# Fitting a nanobody to a loop-rich, partly hydrophobic surface

This site asks a binder to cover exposed hydrophobic side chains, many of them on loops, while accommodating the backbone polar groups and charges around them. The target is a pyridoxamine 5'-phosphate oxidase N-terminal domain-containing protein from Eubacteriales, and the binder is a 123-residue nanobody. All structures and outcomes here are computed predictions, with no experimental check.

Target sequence: MPRLNSEIQGIFSKQDVFPVATAALDGTPNVVPMSFVKVLDEESLLIVDNFMNKTRKNLEANPVMAVSIWDLQSGKSYQIKGKTTFVDSGKIFDDARAWVVEKMPILQPKAAVILKVEKIYNCSPGPNIGQEV

Starting nanobody: QVQLQESGGGLVQAGGSLRLTCALSERPESFAALGWFRQPPGKEREFVASLSWSYGSAHYTDSVKGRFTISRDNAENTLYLQMNSLKTEDTAVYYCAAVHARDLFTKDRKLYWGQGTQVTVSS

Modelled complex:
């Protein structure tokens, strides 16, 4: 199981908006910007977005997601892929809701998404582009 | 400049109804979210209702579910709060609030506020 190393965790701390990709069962892609994405632990991301009906529909039928990150200073870029689970109660959800409401109280999430990381790919230009990390 | 102006407050007896209106300085599609907050006497401002990025998705605080309805009129650049079955605890200054779509992609997700309109529910 790949782990989110300190460099990758640092990029998540600096990046404000994340392209998030999902797909229908027939392969139709969906990609949307999301503002509430953070590292939950070394193997997982937390995503909070209750507004995107197509993304939710995809994840309910096909629980796969990819997240794009990049660091403008170093030029390093990664694609984080994995499987998703919805949470709508309990400590992880309560903390996720509090996090969002604290930053923007007009937003009132009903669920959060946990992405269990399965693959990390290098997307940075250079000899290792496209390679698994 | 984003400007929000509330109207429609007033005095109403418990069990009655009132409709709040918020005039928006821009078309509704310019906003990522629109909502209503209230500040009861001596208390902090609290969330009441919102419409999300999708204008068909409404969220309500528990104490108003089934009694209040948030809606909008795209042609009139207006957000509404229909308040039915009013209770004395609904007495508050009600504020219209918005987050502009351009602010979703910045560190400072600015929340714009109206000036407030007083709603007083008598027993």
């Amino acid at each position: 199981m790949p782990r989110l190393n300190s460099e990758i965790q640092g990029i998540f701390s600096k990046q404000d908006v994340f392209p998030v990709a999902t797909a229908a069962l027939d392969g139709t892609p969906n990609v949307v910007p999301m503002s509430f994405v953070k590292v939950l632990d070394e193997e997982s991301l937390l995503i909070v977005d209750n507004f995107m009906n197509k993304t939710r529909k995809n994840l309910e039928a096909n629980p796969v997601m990819a997240v794009s990150i990049w660091d403008l200073q170093s030029g390093k870029s990664y694609q984080i892929k994995g499987k998703t689970t919805f949470v709508d109660s309990g400590k992880i959800f309560d903390d996720a809701r509090a996090w969002v409401v604290e930053k923007m109280p007009i937003l009132q999430p009903k669920a959060a998404v946990i992405l269990k990381v399965e693959k990390i790919y290098n997307c940075s230009p250079g000899p290792n582009i496209g390679q698994e990390v | 400049q984003v400007q929000l102006q509330e109207s429609g407050g007033g005095l109403v007896q418990a069990g009655g109804s009132l409709r709040l209106t918020c005039a928006l300085s821009e078309r509704p599609e310019s906003f990522a979210a629109l909502g209503w907050f209230r500040q009861p006497p001596g208390k902090e401002r609290e969330f009441v209702a919102s419409l999300s990025w999708s204008y068909g998705s409404a969220h309500y605080t528990d104490s108003v579910k089934g009694r209040f309805t948030i809606s909008r009129d795209n042609a009139e650049n207006t957000l509404y709060l229909q308040m039915n079955s009013l209770k004395t605890e609904d007495t508050a200054v009600y504020y219209c609030a918005a987050v502009h779509a351009r602010d979703l992609f910045t560190k400072d997700r600015k929340l714009y506020w109206g000036q407030g309109t007083q709603v007083t529910v008598s027993s």

Numbering is sequential along each chain, not an antibody scheme, and residues belong to the nanobody unless marked as the target's. Initially, A33, F37, V99 and L111 surround the target's M104–P105–I106 loop, F47 and H59 meet target Q108, and CDR3 also reaches target D16, V17 and S35. Each design is made from the incumbent, the best so far, and compared with it.

## CDR2 and the CDR3 contacts

The first design is S52I/S54I. Both serines graze target F51, and S54 also grazes target N53. The predicted verdict: probably a neutral change. I52 now rests against target F51 while I54 stays marginal, and R109 comes close to the target's like-charged K103. That repulsion may offset the added packing.

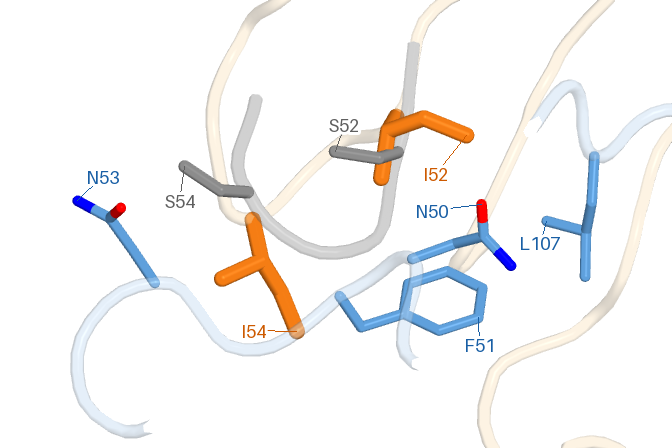
S52I/S54I near target F51 and N53, with old side chains gray, new ones orange and target residues blue. Throughout, dashed lines are the polar contacts of just the one model drawn; the text follows the consensus of the predictions, so the two can differ.

Let's talk about A98V/L111W. A98 skims target I106, and L111 covers target M104, P105 and I106. The pair hurts predicted binding. V98 remains peripheral, and W111 loses target M104. The rigid indole may follow this loop less well than leucine, though the valine could also be responsible.

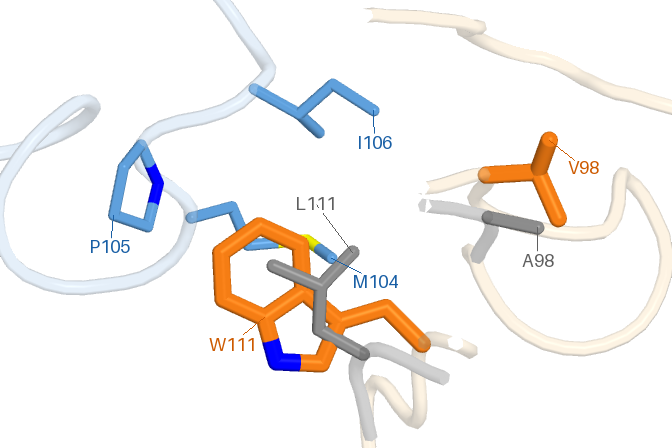
A98V/L111W beside target M104, P105 and I106.

R109V/K110S replaces an arginine that hydrogen-bonds to the target's S35 backbone and lies against its F36 and M104, plus a lysine that brushes target M104. The variant is expected to bind about as well. V109 keeps only target M104, and S110 has no lasting contact, suggesting that the arginine's hydrogen bond is dispensable.

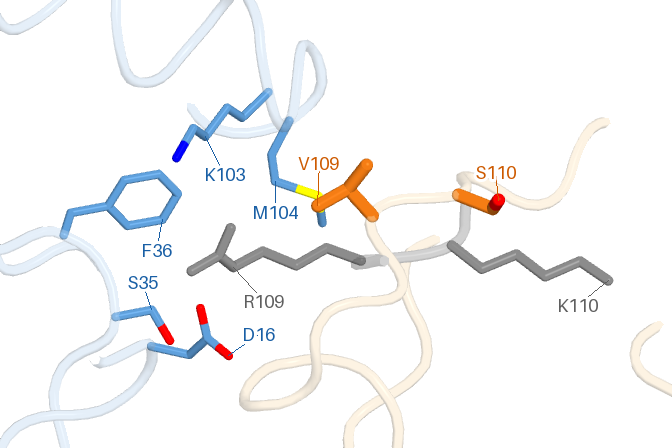
R109V/K110S with target S35, F36 and M104.

S54I/R109A shortens the same arginine and changes the serine at the edge of target F51 and N53. Probably neutral, by prediction. I54 skirts target N50, F51 and M52, A109 scarcely reaches target M104, and H59 leaves target K110. The contacts don't explain why these losses cost so little.

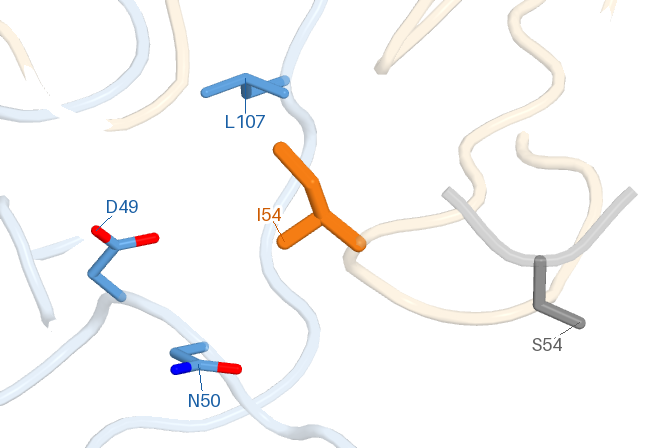
S54I near target D49, N50 and L107, with the old binder laid onto the new pose.

Take K107R/R109N, where K107 leans on target D16 and R109 spans target S35, F36 and M104. It hardly changes modelled binding. R107 forms a salt bridge with target D16 and hydrogen bonds to the backbone of target S13 and K14, while N109 meets target K103. The new polar bonds may do little more than replace bonds to water.

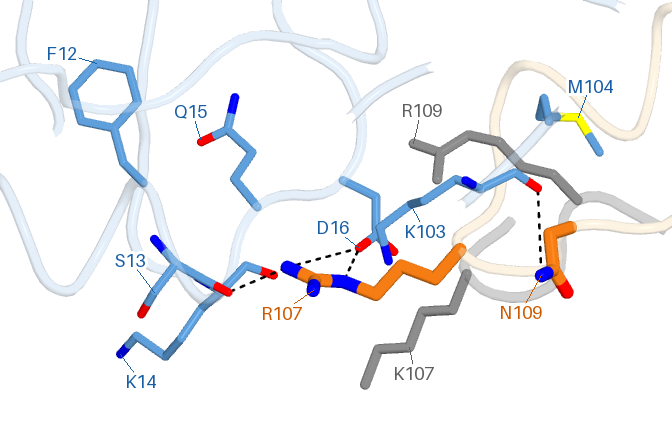
K107R/R109N with target S13, K14, D16 and K103.

F105I/R109P removes a ring lying on target V17 and P33, along with the arginine on target S35, F36 and M104. Predicted binding is left about where it was. I105 keeps target P33, P109 only brushes target M104, and Y55 picks up the target's own P109, which might compensate for the lost packing.

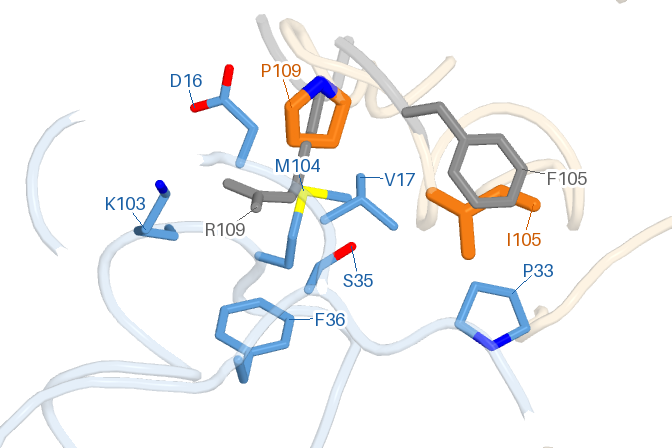
F105I/R109P with target V17, P33, F36 and M104.

R102S/K107R changes an arginine with no lasting target contact and the lysine beside target D16. The computed call is probably neutral. S102 stays disengaged, while R107 salt-bridges target D16 and bonds to the target's K14 backbone. Desolvating the charges plausibly cancels the benefit of pairing them.

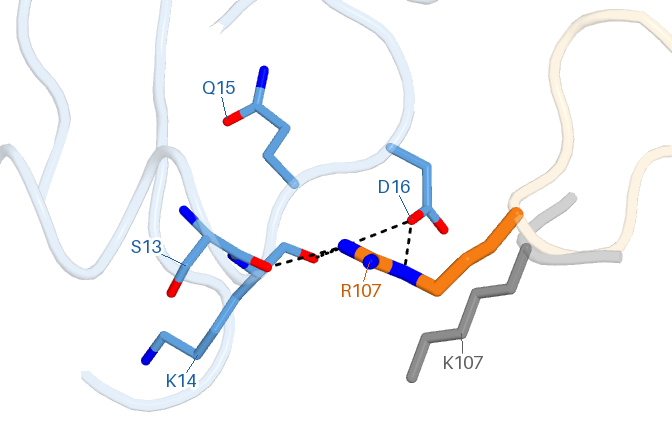
K107R near target K14 and D16.

Consider A58Q/F105W. A58 has no persistent partner, and F105 covers target V17 and P33. The mutations make little difference to predicted binding. Q58 just reaches target K110, and W105 covers the same residues as before, so the larger ring apparently finds nothing extra to bury.

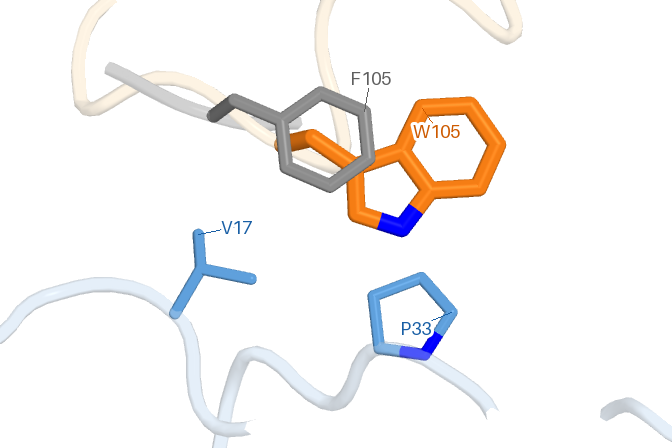
F105W against target V17 and P33.

## Around target I106 and out to the rim

A33Q/S50V alters two partners of target I106: A33 sits against it, and S50 hydrogen-bonds to its backbone. The variant is predicted to be about as able to bind. Q33 touches target I106 and L107, and V50 trades the bond for nonpolar contact. Elsewhere, V99 loses target M104, L104 its backbone bond to target S35, and R109 its contact with target F36. Gains and losses may balance.

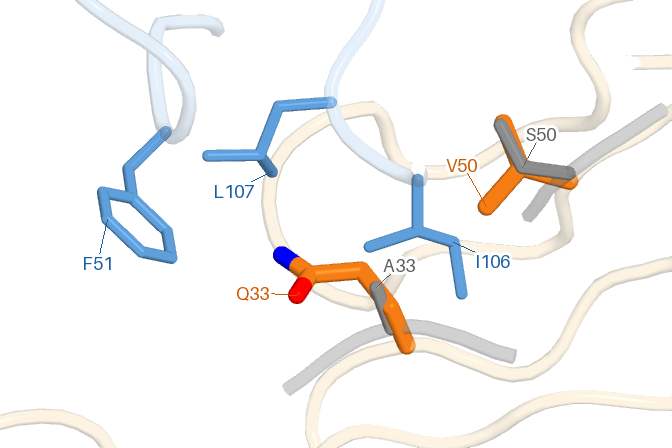
A33Q/S50V with target F51, I106 and L107.

E29D/K107R shortens a CDR1 acid that has no steady partner and swaps the lysine on target D16. Probably another neutral change in predicted binding. D29 stays free, and R107 salt-bridges target D16. That bridge has now appeared in three designs without a gain, so it seems to be worth little.

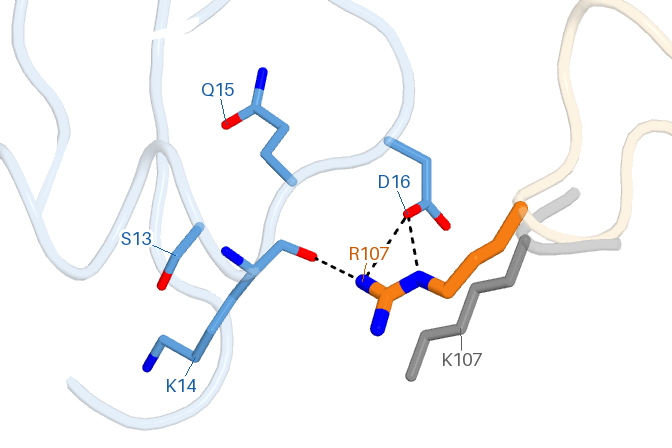
K107R alongside target S13 through D16.

Now for L34V/R102S. L34 only skims target I106, and R102 makes no regular contact. Modelled binding stays much the same. V34 and S102 repeat that pattern, as one might expect of positions with little direct role at the interface.

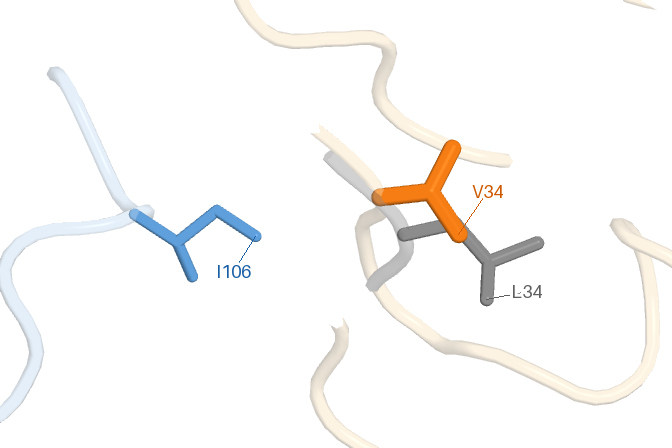
L34V near target I106.

G35F/A97W puts aromatic rings at two tiny residues that graze target I106. The variant is predicted to be far less able to bind. It cannot be placed reliably on the target, so there are no new contacts to read. The rings may crowd the target loop or disturb the nanobody's fold, and neither can be singled out.

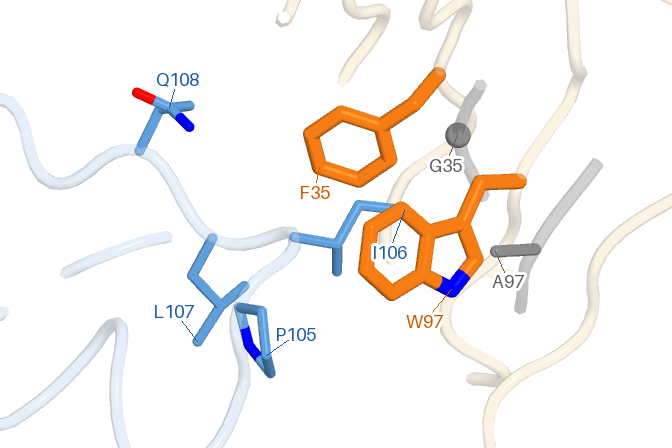
G35F/A97W with target P105 through Q108.

S50N/A58T changes the serine bonded to the target's I106 backbone and an alanine without a stable contact. The prediction: probably a better binder, and it replaces the starting sequence as incumbent. N50 keeps the bond, T58 lightly meets target K110, and H59 loses that lysine. The amide may offer better bonding geometry, or the β-branched threonine may steady its strand, but the contacts don't settle it.

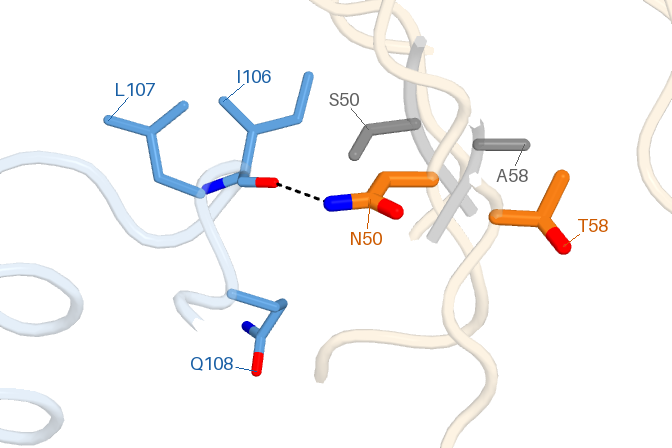
S50N/A58T with target I106, L107 and Q108.

Let's turn to A33S/K107H, made with N50 and T58 in place. A33 rests on target I106, and K107 on target D16. The pair weakens predicted binding and is dropped. Both contacts survive, H107 hydrogen-bonds to target D16, and Y55 bonds to the target's N53 backbone, but L111 loses target M104. That loss, or a hydroxyl held against a greasy side chain, may outweigh the added bonds.

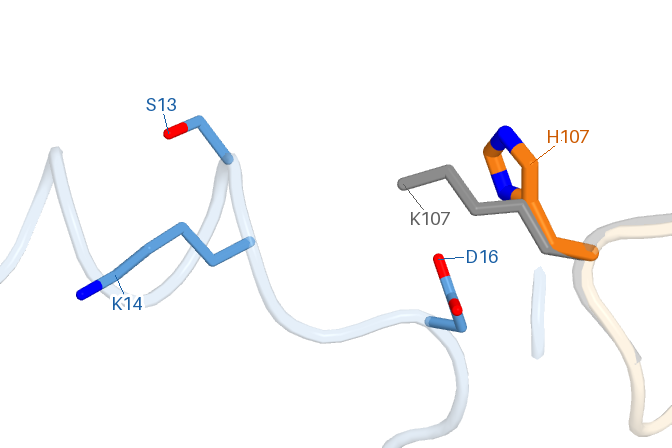
K107H near target S13, K14 and D16.

## The surface from target F51 to M104

In V99L/L104T, the outgoing valine contacts target M104, while the outgoing leucine lies on target F51 and bonds through its backbone to target S35. This variant is expected to bind better and becomes the incumbent. L99 keeps target M104, and T104 keeps target F51, though the backbone bond is absent in this model. The longer side chain at 99 may fill space more snugly, but its effect isn't isolated.

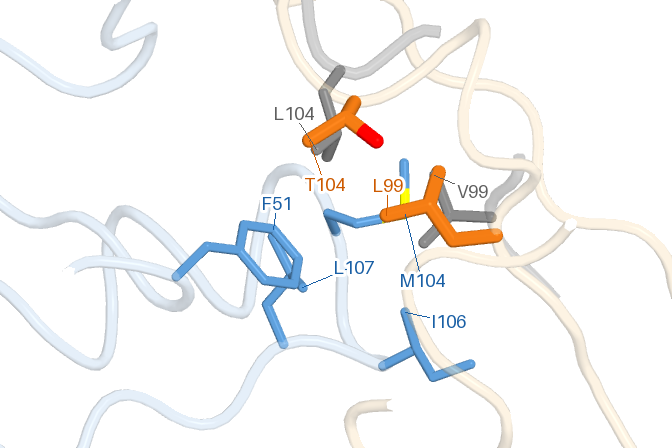
V99L/L104T with target F51, M104 and I106.

N50Y/Y55F replaces the asparagine bonded to the target's I106 backbone and the tyrosine resting on target N53. The computed verdict: probably a far worse binder. Y50 presses against target I106 and Q108 without the hydrogen bond, F55 retains target N53, and T104 loses target F51. Since valine at 50 also gave up that bond in a neutral design, the ring's bulk is a likelier culprit than the missing bond alone, though Y55F may contribute.

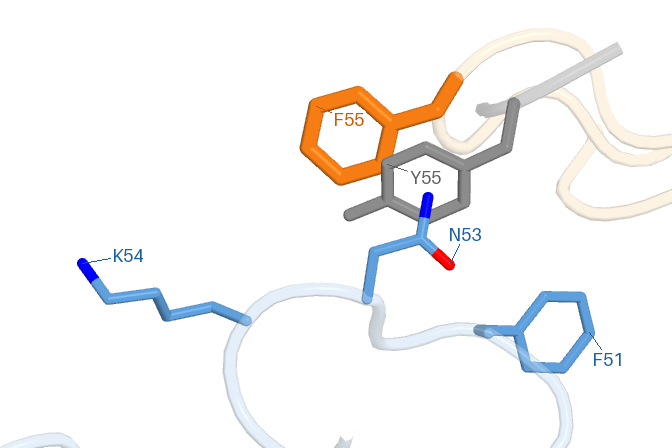
Y55F beside target F51, N53 and K54.

Let's look at Y55D/L111Y. Y55 lies against target N53, and L111 across target M104, P105 and I106. It hurts predicted binding, so the incumbent stays. D55 disengages, while Y111 keeps leucine's partners and adds a bond to the target's I106 backbone, and R109 gains one to target S35. The cost could come from placing a charge at 55 or from fitting a large ring at 111.

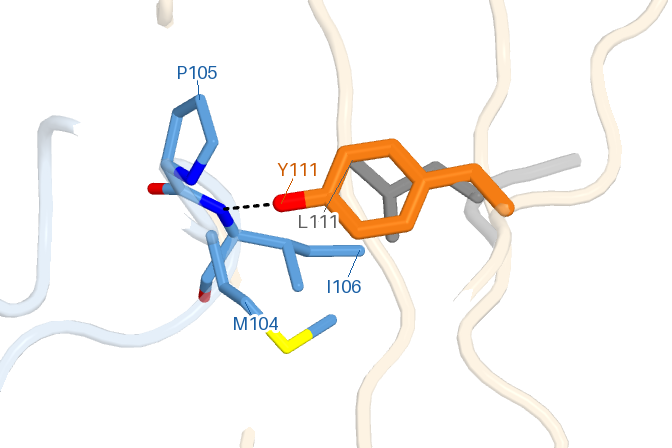
L111Y against target M104, P105 and I106.

S52I/Y55S/R109M changes a serine that has no steady contact in the incumbent, the tyrosine on target N53, and the arginine lying along target F36 and M104. The variant is predicted to bind better and takes over as incumbent. I52 settles on target F51, S55 only grazes target F51 and N53, and S54 gains a bond to the target's F51 backbone. M109 keeps the arginine's packing without its charge, which may suit the neighbourhood of target K103. S52I appeared earlier without a gain, so any benefit from it probably depends on the accompanying residues.

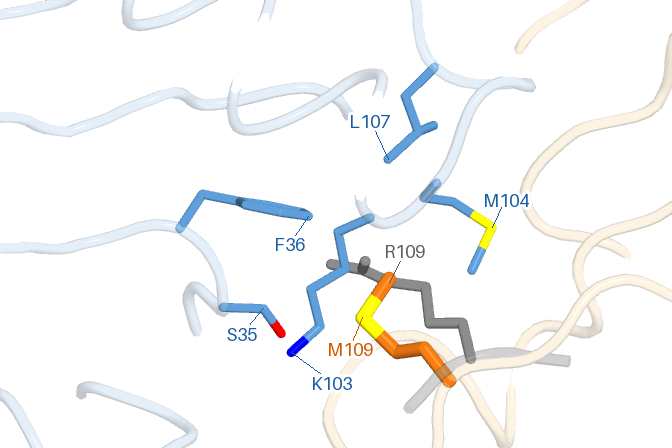
R109M with target F36, K103 and M104.

## The whole interface

That last incumbent is the best design overall, carrying S50N/S52I/Y55S/A58T/V99L/L104T/R109M. It is predicted to bind far better than the start, with a confidently modelled interface.

Final nanobody: QVQLQESGGGLVQAGGSLRLTCALSERPESFAALGWFRQPPGKEREFVANLIWSSGSTHYTDSVKGRFTISRDNAENTLYLQMNSLKTEDTAVYYCAALHARDTFTKDMKLYWGQGTQVTVSS

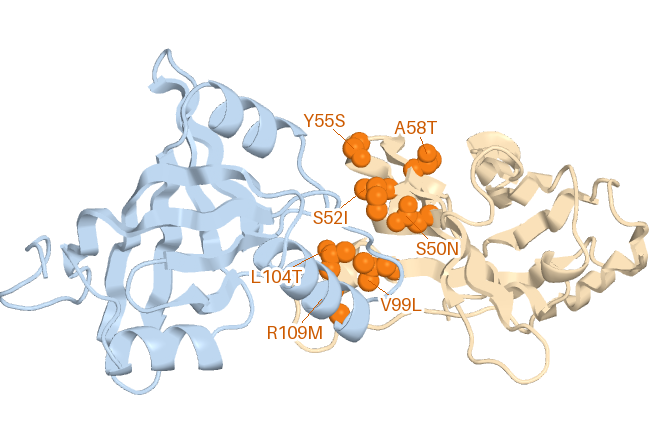
The final complex, with the target pale blue, the binder pale orange and side chains that differ from the start as orange spheres.

The predictions favor a close, mostly nonpolar fit around two features of the target. Its M104–P105–I106 loop is held by small A33, aromatic F37 and the flexible hydrophobic chains of L99, M109 and L111. Its F51 is enclosed by A32, I52, L99 and T104, so L99 links the two patches.

Around these, the models favor compact, uncharged polar residues. N50 and S54 hydrogen-bond to the backbone of target I106 and F51, respectively, and in the final model the backbones of T58 and T104 bond to target K110 and S35. F47 and H59 cover target Q108, and F105 covers target V17, P33 and M34, although isoleucine and tryptophan also appear tolerable at 105. Position 109 accepts many side chains, and a salt bridge from 107 to target D16 brings no evident predicted gain.

What the predictions most disfavor is new aromatic bulk near target I106. Every design that adds a ring at 35 and 97, at 50 or at 111 fares worse, though each carries two mutations. Extra hydrogen bonds are also an unreliable guide, since they appear in neutral and poorer designs as well as better ones.